Target, the preprotein translocase subunit SecB from Eubacteriales (possibly a single domain): MNRSKFQFSNPELEKIEFLVNQNFDEEKYDGIAMQSNIEVQILEGNEALVKLTLSIGNSTDSQPFDICVKMGANFTWDESVKIERAKQLLNINAPAVLLSYIRPIVSSMTNSSKYPTLNIPFIDFTKKES

Starting binder, a 120-residue nanobody: EVQLVESGGGLVQPGGSLRLSCAASGFFLGWYNMHWVRQAPGKGLEWIGRITIRGRTTYAPSLKSLVTISRDNSKNTLYLQMNSLRAEDTATYYCVRGLSRLTESGKRHWGQGTTVTVSS

The site combines an acidic stretch of the target (Glu26, Glu27, Asp30) with nonpolar and aromatic residues (Phe24, Tyr29, Ile32, Pro64, Phe65) and the loop from Lys114 to Asn119. Numbering is sequential along each chain and follows no antibody scheme. All structures and binding outcomes here are computed, not measured. Each step modifies the best design so far, called the reference.

## Step 1: W31F+R56S+L99N

Binder Trp31, in CDR1, lies against target Ile32, Pro64, Phe65, Tyr115, Pro116 and Leu118 and hydrogen-bonds to the Pro116 and Thr117 backbones. Arg56 grazes target Glu26, and the Leu99 backbone bonds to target Asp30. The variant will presumably bind more weakly than the starting design, which remains the reference. It has no reliable modelled pose, so the cause is unresolved.

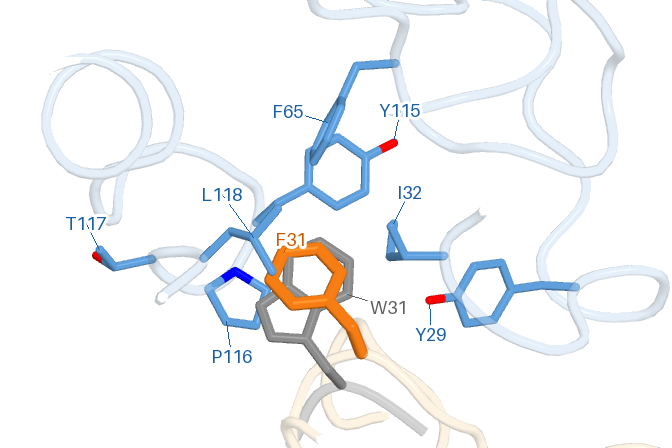
W31F with target Ile32, Phe65, Pro116 and neighbours (old side chain gray, new orange, target blue). The close-ups each come from a single predicted structure, whose polar contacts are dashed; a bond that most other predictions lack is treated as absent in the text.

## Step 2: F28Q+W31Y+K107R

Binder Phe28 only brushes target Pro116, Trp31 occupies the nonpolar patch, and Lys107 has no lasting contact. These substitutions leave a stronger predicted binder, which becomes the reference.

Gln28 hydrogen-bonds to the backbone of target Thr117 and Asn119. Tyr31 retains packing with target Ile32, Phe65, Pro116 and Leu118, the bond to Pro116, and its own backbone bond to Tyr29. Arg107 stays unengaged. An amide plausibly suits exposed backbone better than a phenyl ring, but no substitution is tested alone.

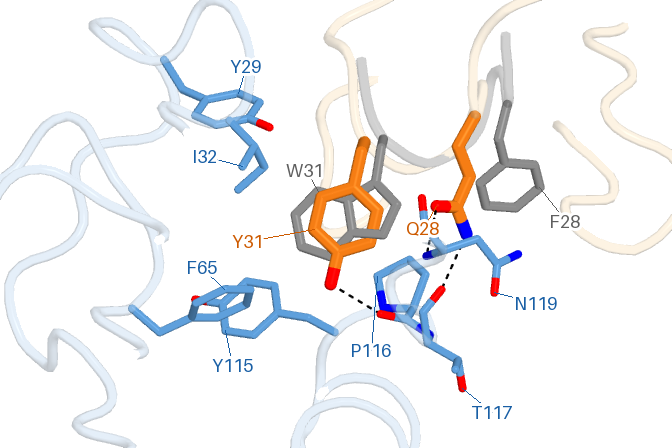
W31Y and F28Q with target Ile32, Phe65, Pro116, Thr117 and Asn119.

## Step 3: Y32V+R50F+S100R

Binder Tyr32 rests on target Gly31, Arg50 forms a salt bridge with target Glu27, and Ser100 hydrogen-bonds to target Asp30. The predicted effect is that binding gets neither stronger nor weaker, and the reference stands.

Val32 and Phe50 make no stable contact, and binder Asn33 loses a bond to the target Tyr29 backbone. A new salt bridge from Arg100 to target Asp30 may offset these losses.

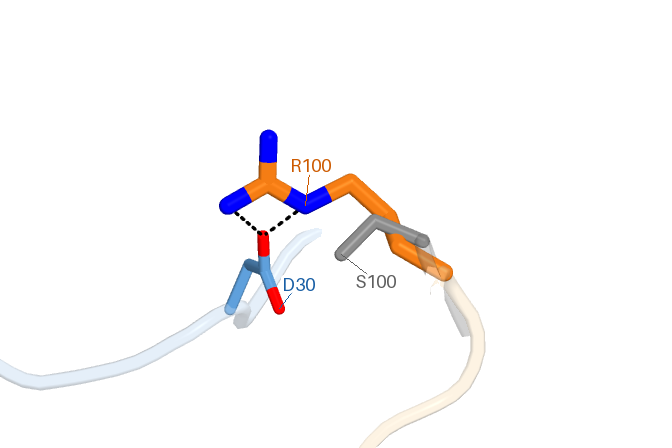
S100R with target Asp30.

## Step 4: N33Y+I53L

Binder Asn33 bonds to the backbone of target Glu26 and Tyr29, while Ile53, in CDR2, touches target Phe24, Tyr29 and Tyr115. The computed verdict is a gain, and both substitutions are carried forward.

Tyr33 lies against target Glu26 and Tyr29, and Leu53 against Tyr29 and Tyr115. Contacts with the acidic stretch shift toward CDR3: binder Arg50 and Thr52 let go, Leu99 and Ser100 settle on target Asp30 and Glu26 respectively, and Arg101 forms a salt bridge with target Glu27. The ring at position 33 probably supplies a packing surface that asparagine lacks.

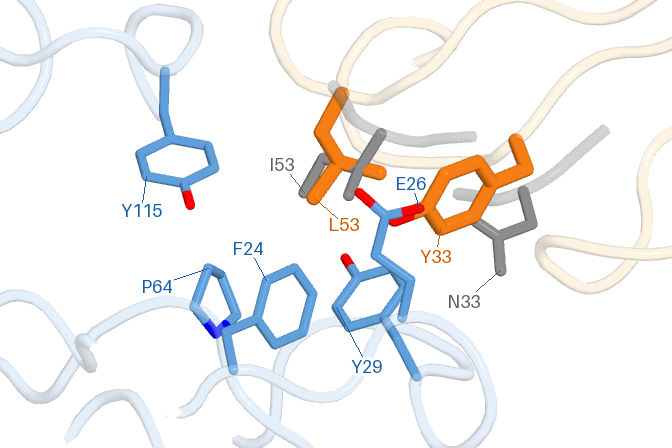
I53L and N33Y with target Phe24, Glu26, Tyr29 and Tyr115.

## Step 5: Y31F+Y32N+Y33R

These binder tyrosines cover, in order, the target's nonpolar patch, Gly31, and Glu26 with Tyr29. The variant shows a large loss in predicted affinity and is dropped.

Phe31 stays on the patch but has no hydroxyl to bond with target Pro116. Asn32 disengages, and Arg33 only skims target Glu26, Glu27 and Tyr29 despite its complementary charge. Binder Leu53, Arg54 and Ser100 also lose packing, so the cost may be spread widely.

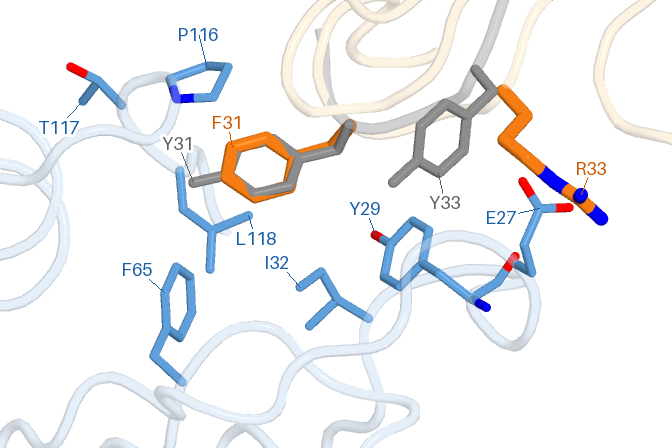
Y31F and Y33R with target Glu27, Tyr29, Phe65 and Pro116.

## Step 6: S100Y

Binder Ser100, in CDR3, sits against target Glu26. Versus the reference, S100Y is predicted to bind better, and it is adopted. Tyr100 spans target Glu26 and Glu27. Glutamates have nonpolar stems beneath their charged tips, and a broad ring likely covers them better than serine can.

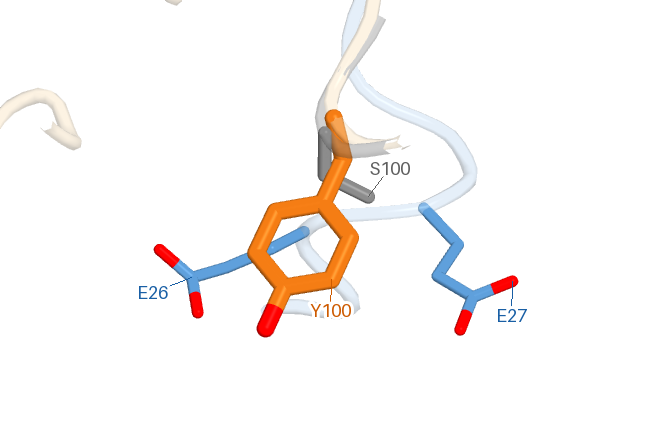
S100Y with target Glu26 and Glu27.

## Step 7: Q28H+Y31L+Y33E

Binder Gln28 holds the backbone of target Thr117 and Asn119, and Tyr31 occupies the nonpolar patch. Tyr33, besides its packing, now hydrogen-bonds to target Glu26. The variant is expected to bind far more weakly than the reference and is discarded. No dependable pose emerges, although removing the rings and placing a carboxylate near the acidic stretch are plausible costs.

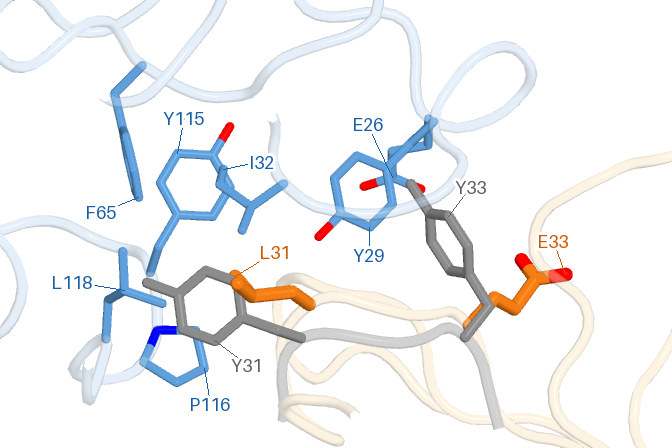
Y31L and Y33E with target Glu26, Tyr29, Ile32 and Phe65.

## Step 8: Y100P

Binder Tyr100 covers target Glu26 and Glu27. Y100P leaves a much weaker binder in the prediction, so tyrosine stays. Pro100 reaches only target Glu27. The lost coverage probably matters, and proline's restricted backbone may also strain CDR3.

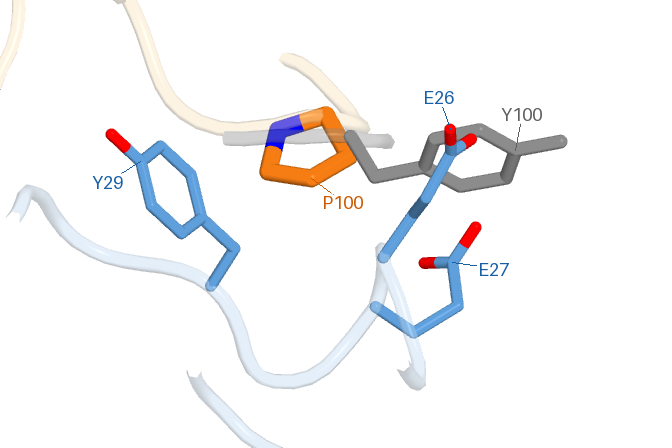
Y100P with target Glu26, Glu27 and Tyr29.

## Step 9: Y31N+R54H+R108G

Binder Tyr31 sits on the nonpolar patch, Arg54 leans on target Tyr115 and the like-charged Lys114, and Arg108 has no persistent contact. The expected effect is that binding gets much weaker, and the reference is kept. The variant cannot be placed with confidence. Small, polar asparagine seems a poor match for the patch, but its share of the loss is unknown.

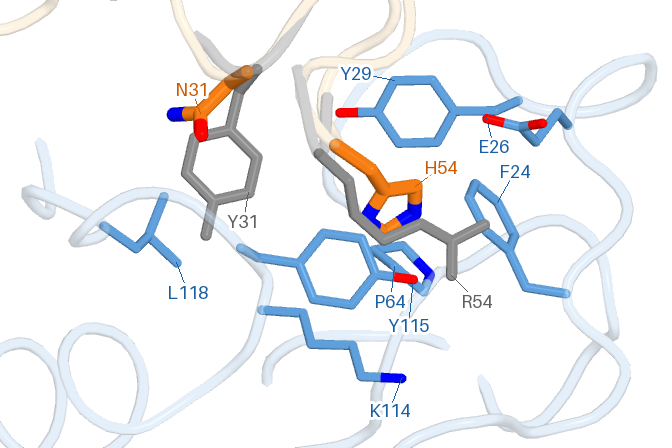
Y31N and R54H, overlaid on the reference pose, with target Tyr29, Lys114, Tyr115 and Leu118.

## Step 10: Y33M

Binder Tyr33 lies against target Glu26 and Tyr29 and hydrogen-bonds to the former. The computed verdict on Y33M is a large loss, and it is rejected.

Met33 merely brushes target Glu26, and binder Arg101 loses its packing and salt bridge with target Glu27. New packing by binder Thr52 and Leu53 does not compensate. Hydrophobicity alone apparently cannot replace a rigid ring bearing a hydroxyl.

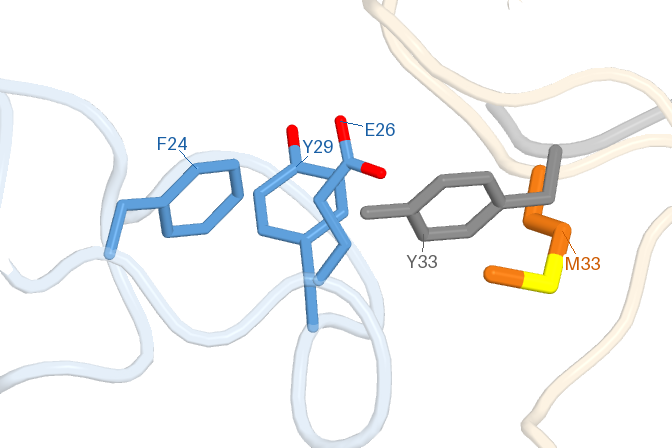
Y33M with target Phe24, Glu26 and Tyr29.

## Step 11: Y31W+Y33Q+Y100T

Binder Tyr31 engages the nonpolar patch, while Tyr33 and Tyr100 together cover target Glu26, Glu27 and Tyr29. Modelled against the target, the variant shows a large loss in affinity and is set aside. Its pose is too uncertain to yield contacts. Tryptophan at position 31 is accommodated in the starting design, so the rings removed at 33 and 100 are the likelier cause.

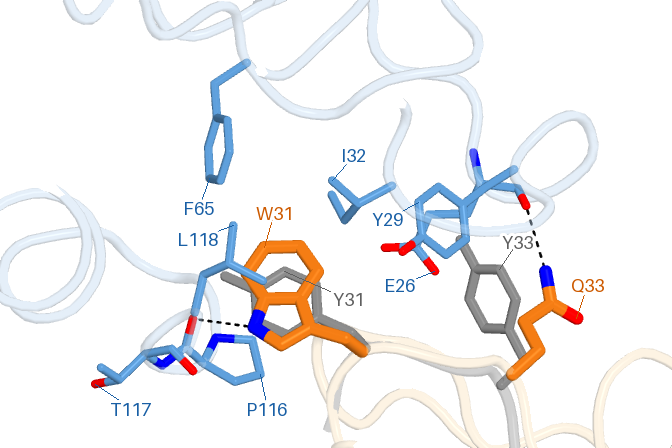
Y31W and Y33Q with target Glu26, Tyr29, Phe65 and Pro116.

## Step 12: Q28L+Y33N+Y100S

Binder Gln28 bonds to the backbone of target Thr117 and Asn119, and Tyr33 and Tyr100 both meet target Glu26. Versus the reference, the variant is predicted to bind far worse and is not retained.

Leu28 trades those bonds for packing against target Leu118 and Asn119, Asn33 bonds to the target Tyr29 backbone, and Ser100 is unengaged. Binder Arg50 and Thr52 regain their early polar contacts as Arg101 leaves target Glu27. Restoring the starting residues at 33 and 100 appears to undo the shift toward CDR3.

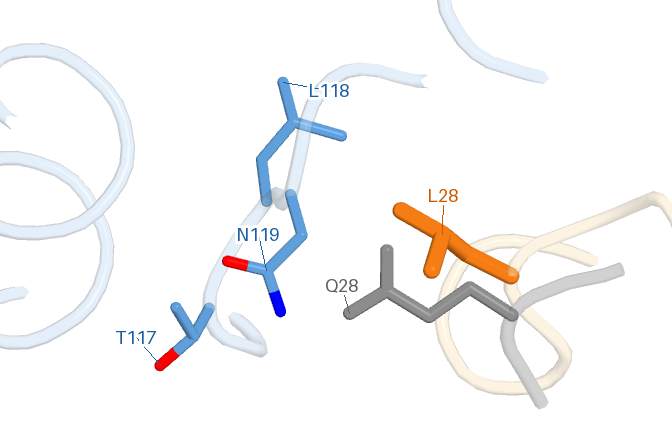
Q28L with target Thr117, Leu118 and Asn119.

## Step 13: Y33N

Here only binder Tyr33, the partner of target Glu26 and Tyr29, changes. The Y33N variant is expected to show far weaker binding, and the reference holds. Asn33 hardly reaches either partner, and binder Arg101 loses its packing against target Glu27. This isolated reversal suggests that tyrosine contributes substantially to the gain in step 4.

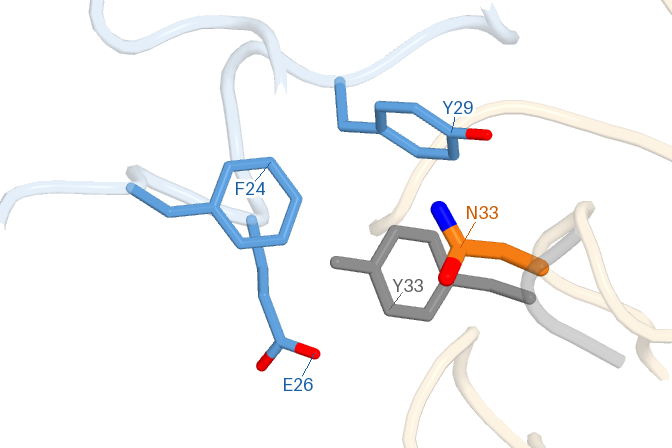
Y33N with target Phe24, Glu26 and Tyr29.

## Step 14: L53A+R54D+L99Y

Binder Leu53 contacts target Tyr29 and Tyr115, Arg54 contacts target Lys114 and Tyr115, and Leu99 rests on target Asp30. The substitutions leave a far weaker predicted binder, which is discarded. Without a trustworthy pose, contacts cannot explain the result. Any attraction between Asp54 and target Lys114 seems insufficient to offset the other changes.

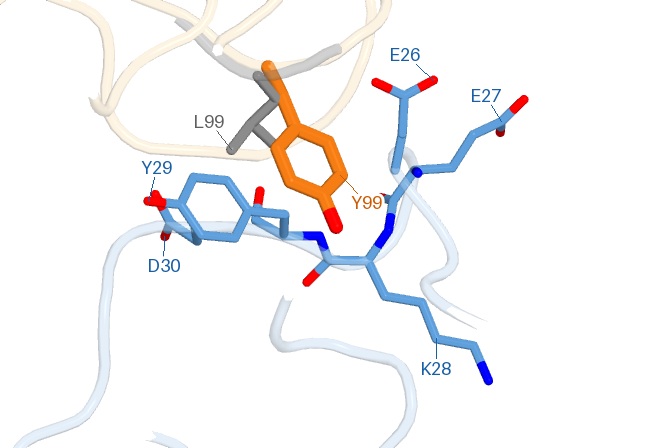
L99Y, overlaid on the reference pose, with target Glu26 through Asp30.

## Step 15: R56G

Binder Arg56, in CDR2, has no sustained contact with the target. The predicted effect of R56G is that binding stays about the same, and arginine is retained. Gly56 is equally uninvolved, consistent with a position that contributes little to the interface.

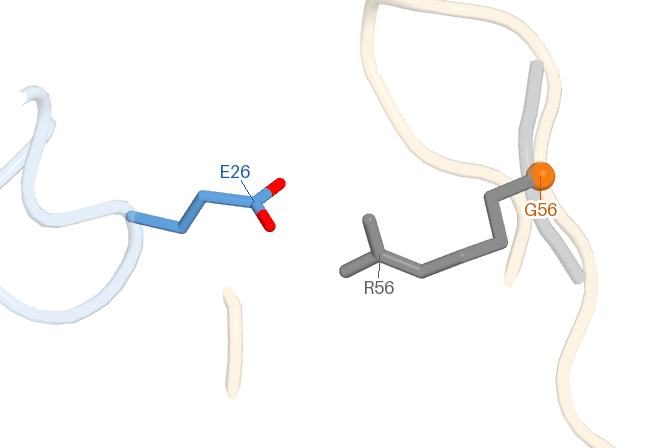
R56G with target Glu26.

## Step 16: L99R+Y100E+R101H

Binder Leu99 touches target Asp30, Tyr100 covers target Glu26 and Glu27, and Arg101 pairs with target Glu27. The computed verdict is a large loss, leaving the reference unchanged.

Arg99 still touches target Asp30, and both it and Glu100 bond to the target Glu27 backbone. However, Glu100 brings negative charge close to target Glu26 and Glu27, while His101 keeps the packing but not the salt bridge. Poorer charge matching probably outweighs the new bonds.

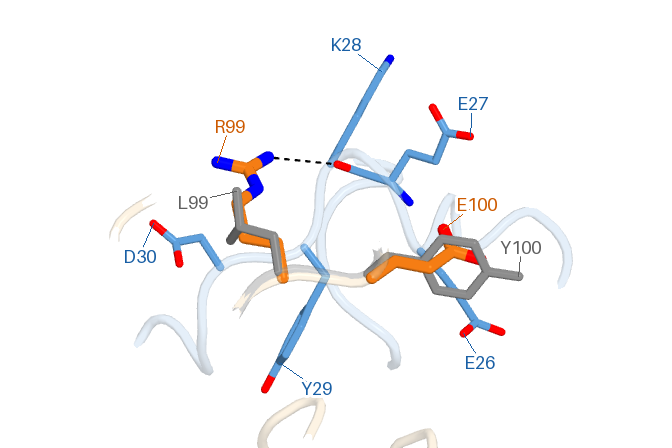
Y100E and L99R with target Glu26 through Asp30.

## Step 17: L53F

Binder Leu53 sits against target Tyr29 and Tyr115. L53F shows a large loss in modelled affinity, so leucine is kept.

Phe53 retains those partners and adds target Phe24 and Pro64, while the hydrogen bond from binder Tyr33 moves from the side chain of target Glu26 to its backbone. The contacts do not readily explain so large a loss. The bulkier ring may disturb the seating of its neighbours.

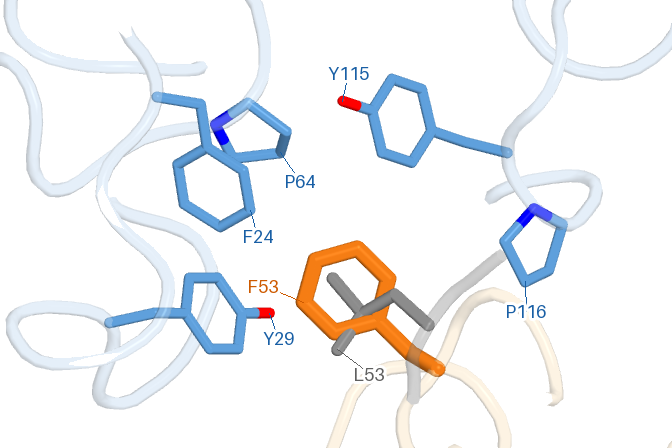
L53F with target Phe24, Tyr29, Pro64 and Tyr115.

## Resulting design and site preferences

The best design is the one reached in step 6: EVQLVESGGGLVQPGGSLRLSCAASGFQLGYYYMHWVRQAPGKGLEWIGRITLRGRTTYAPSLKSLVTISRDNSKNTLYLQMNSLRAEDTATYYCVRGLYRLTESGRRHWGQGTTVTVSS

It carries F28Q+W31Y+N33Y+I53L+S100Y+K107R, has a confidently modelled interface, and is predicted to bind far better than the starting nanobody.

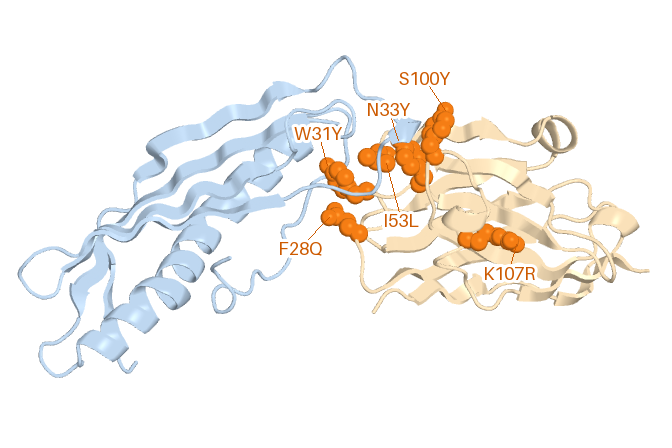
The final complex, with the target pale blue, the binder pale orange and side chains that differ from the start as orange spheres.

The predictions favor tyrosine at binder positions 33 and 100, covering target Glu26, Glu27 and Tyr29, and moderately sized leucine at 53, against target Tyr29 and Tyr115. Single substitutions support each choice. With less certainty, because these positions change only in combination, they favor Tyr31 on the nonpolar patch with its bond to target Pro116, Gln28 along the backbone of target Thr117 and Asn119, and Arg101 paired with target Glu27. Binder position 56 appears to matter little.

The predictions disfavor methionine or asparagine at 33, proline at 100, phenylalanine at 53 despite its added contacts, and probably any negative charge facing the acidic stretch. On this acidic surface, they chiefly reward well-seated tyrosine rings, supported by hydrogen bonds and a nearby arginine.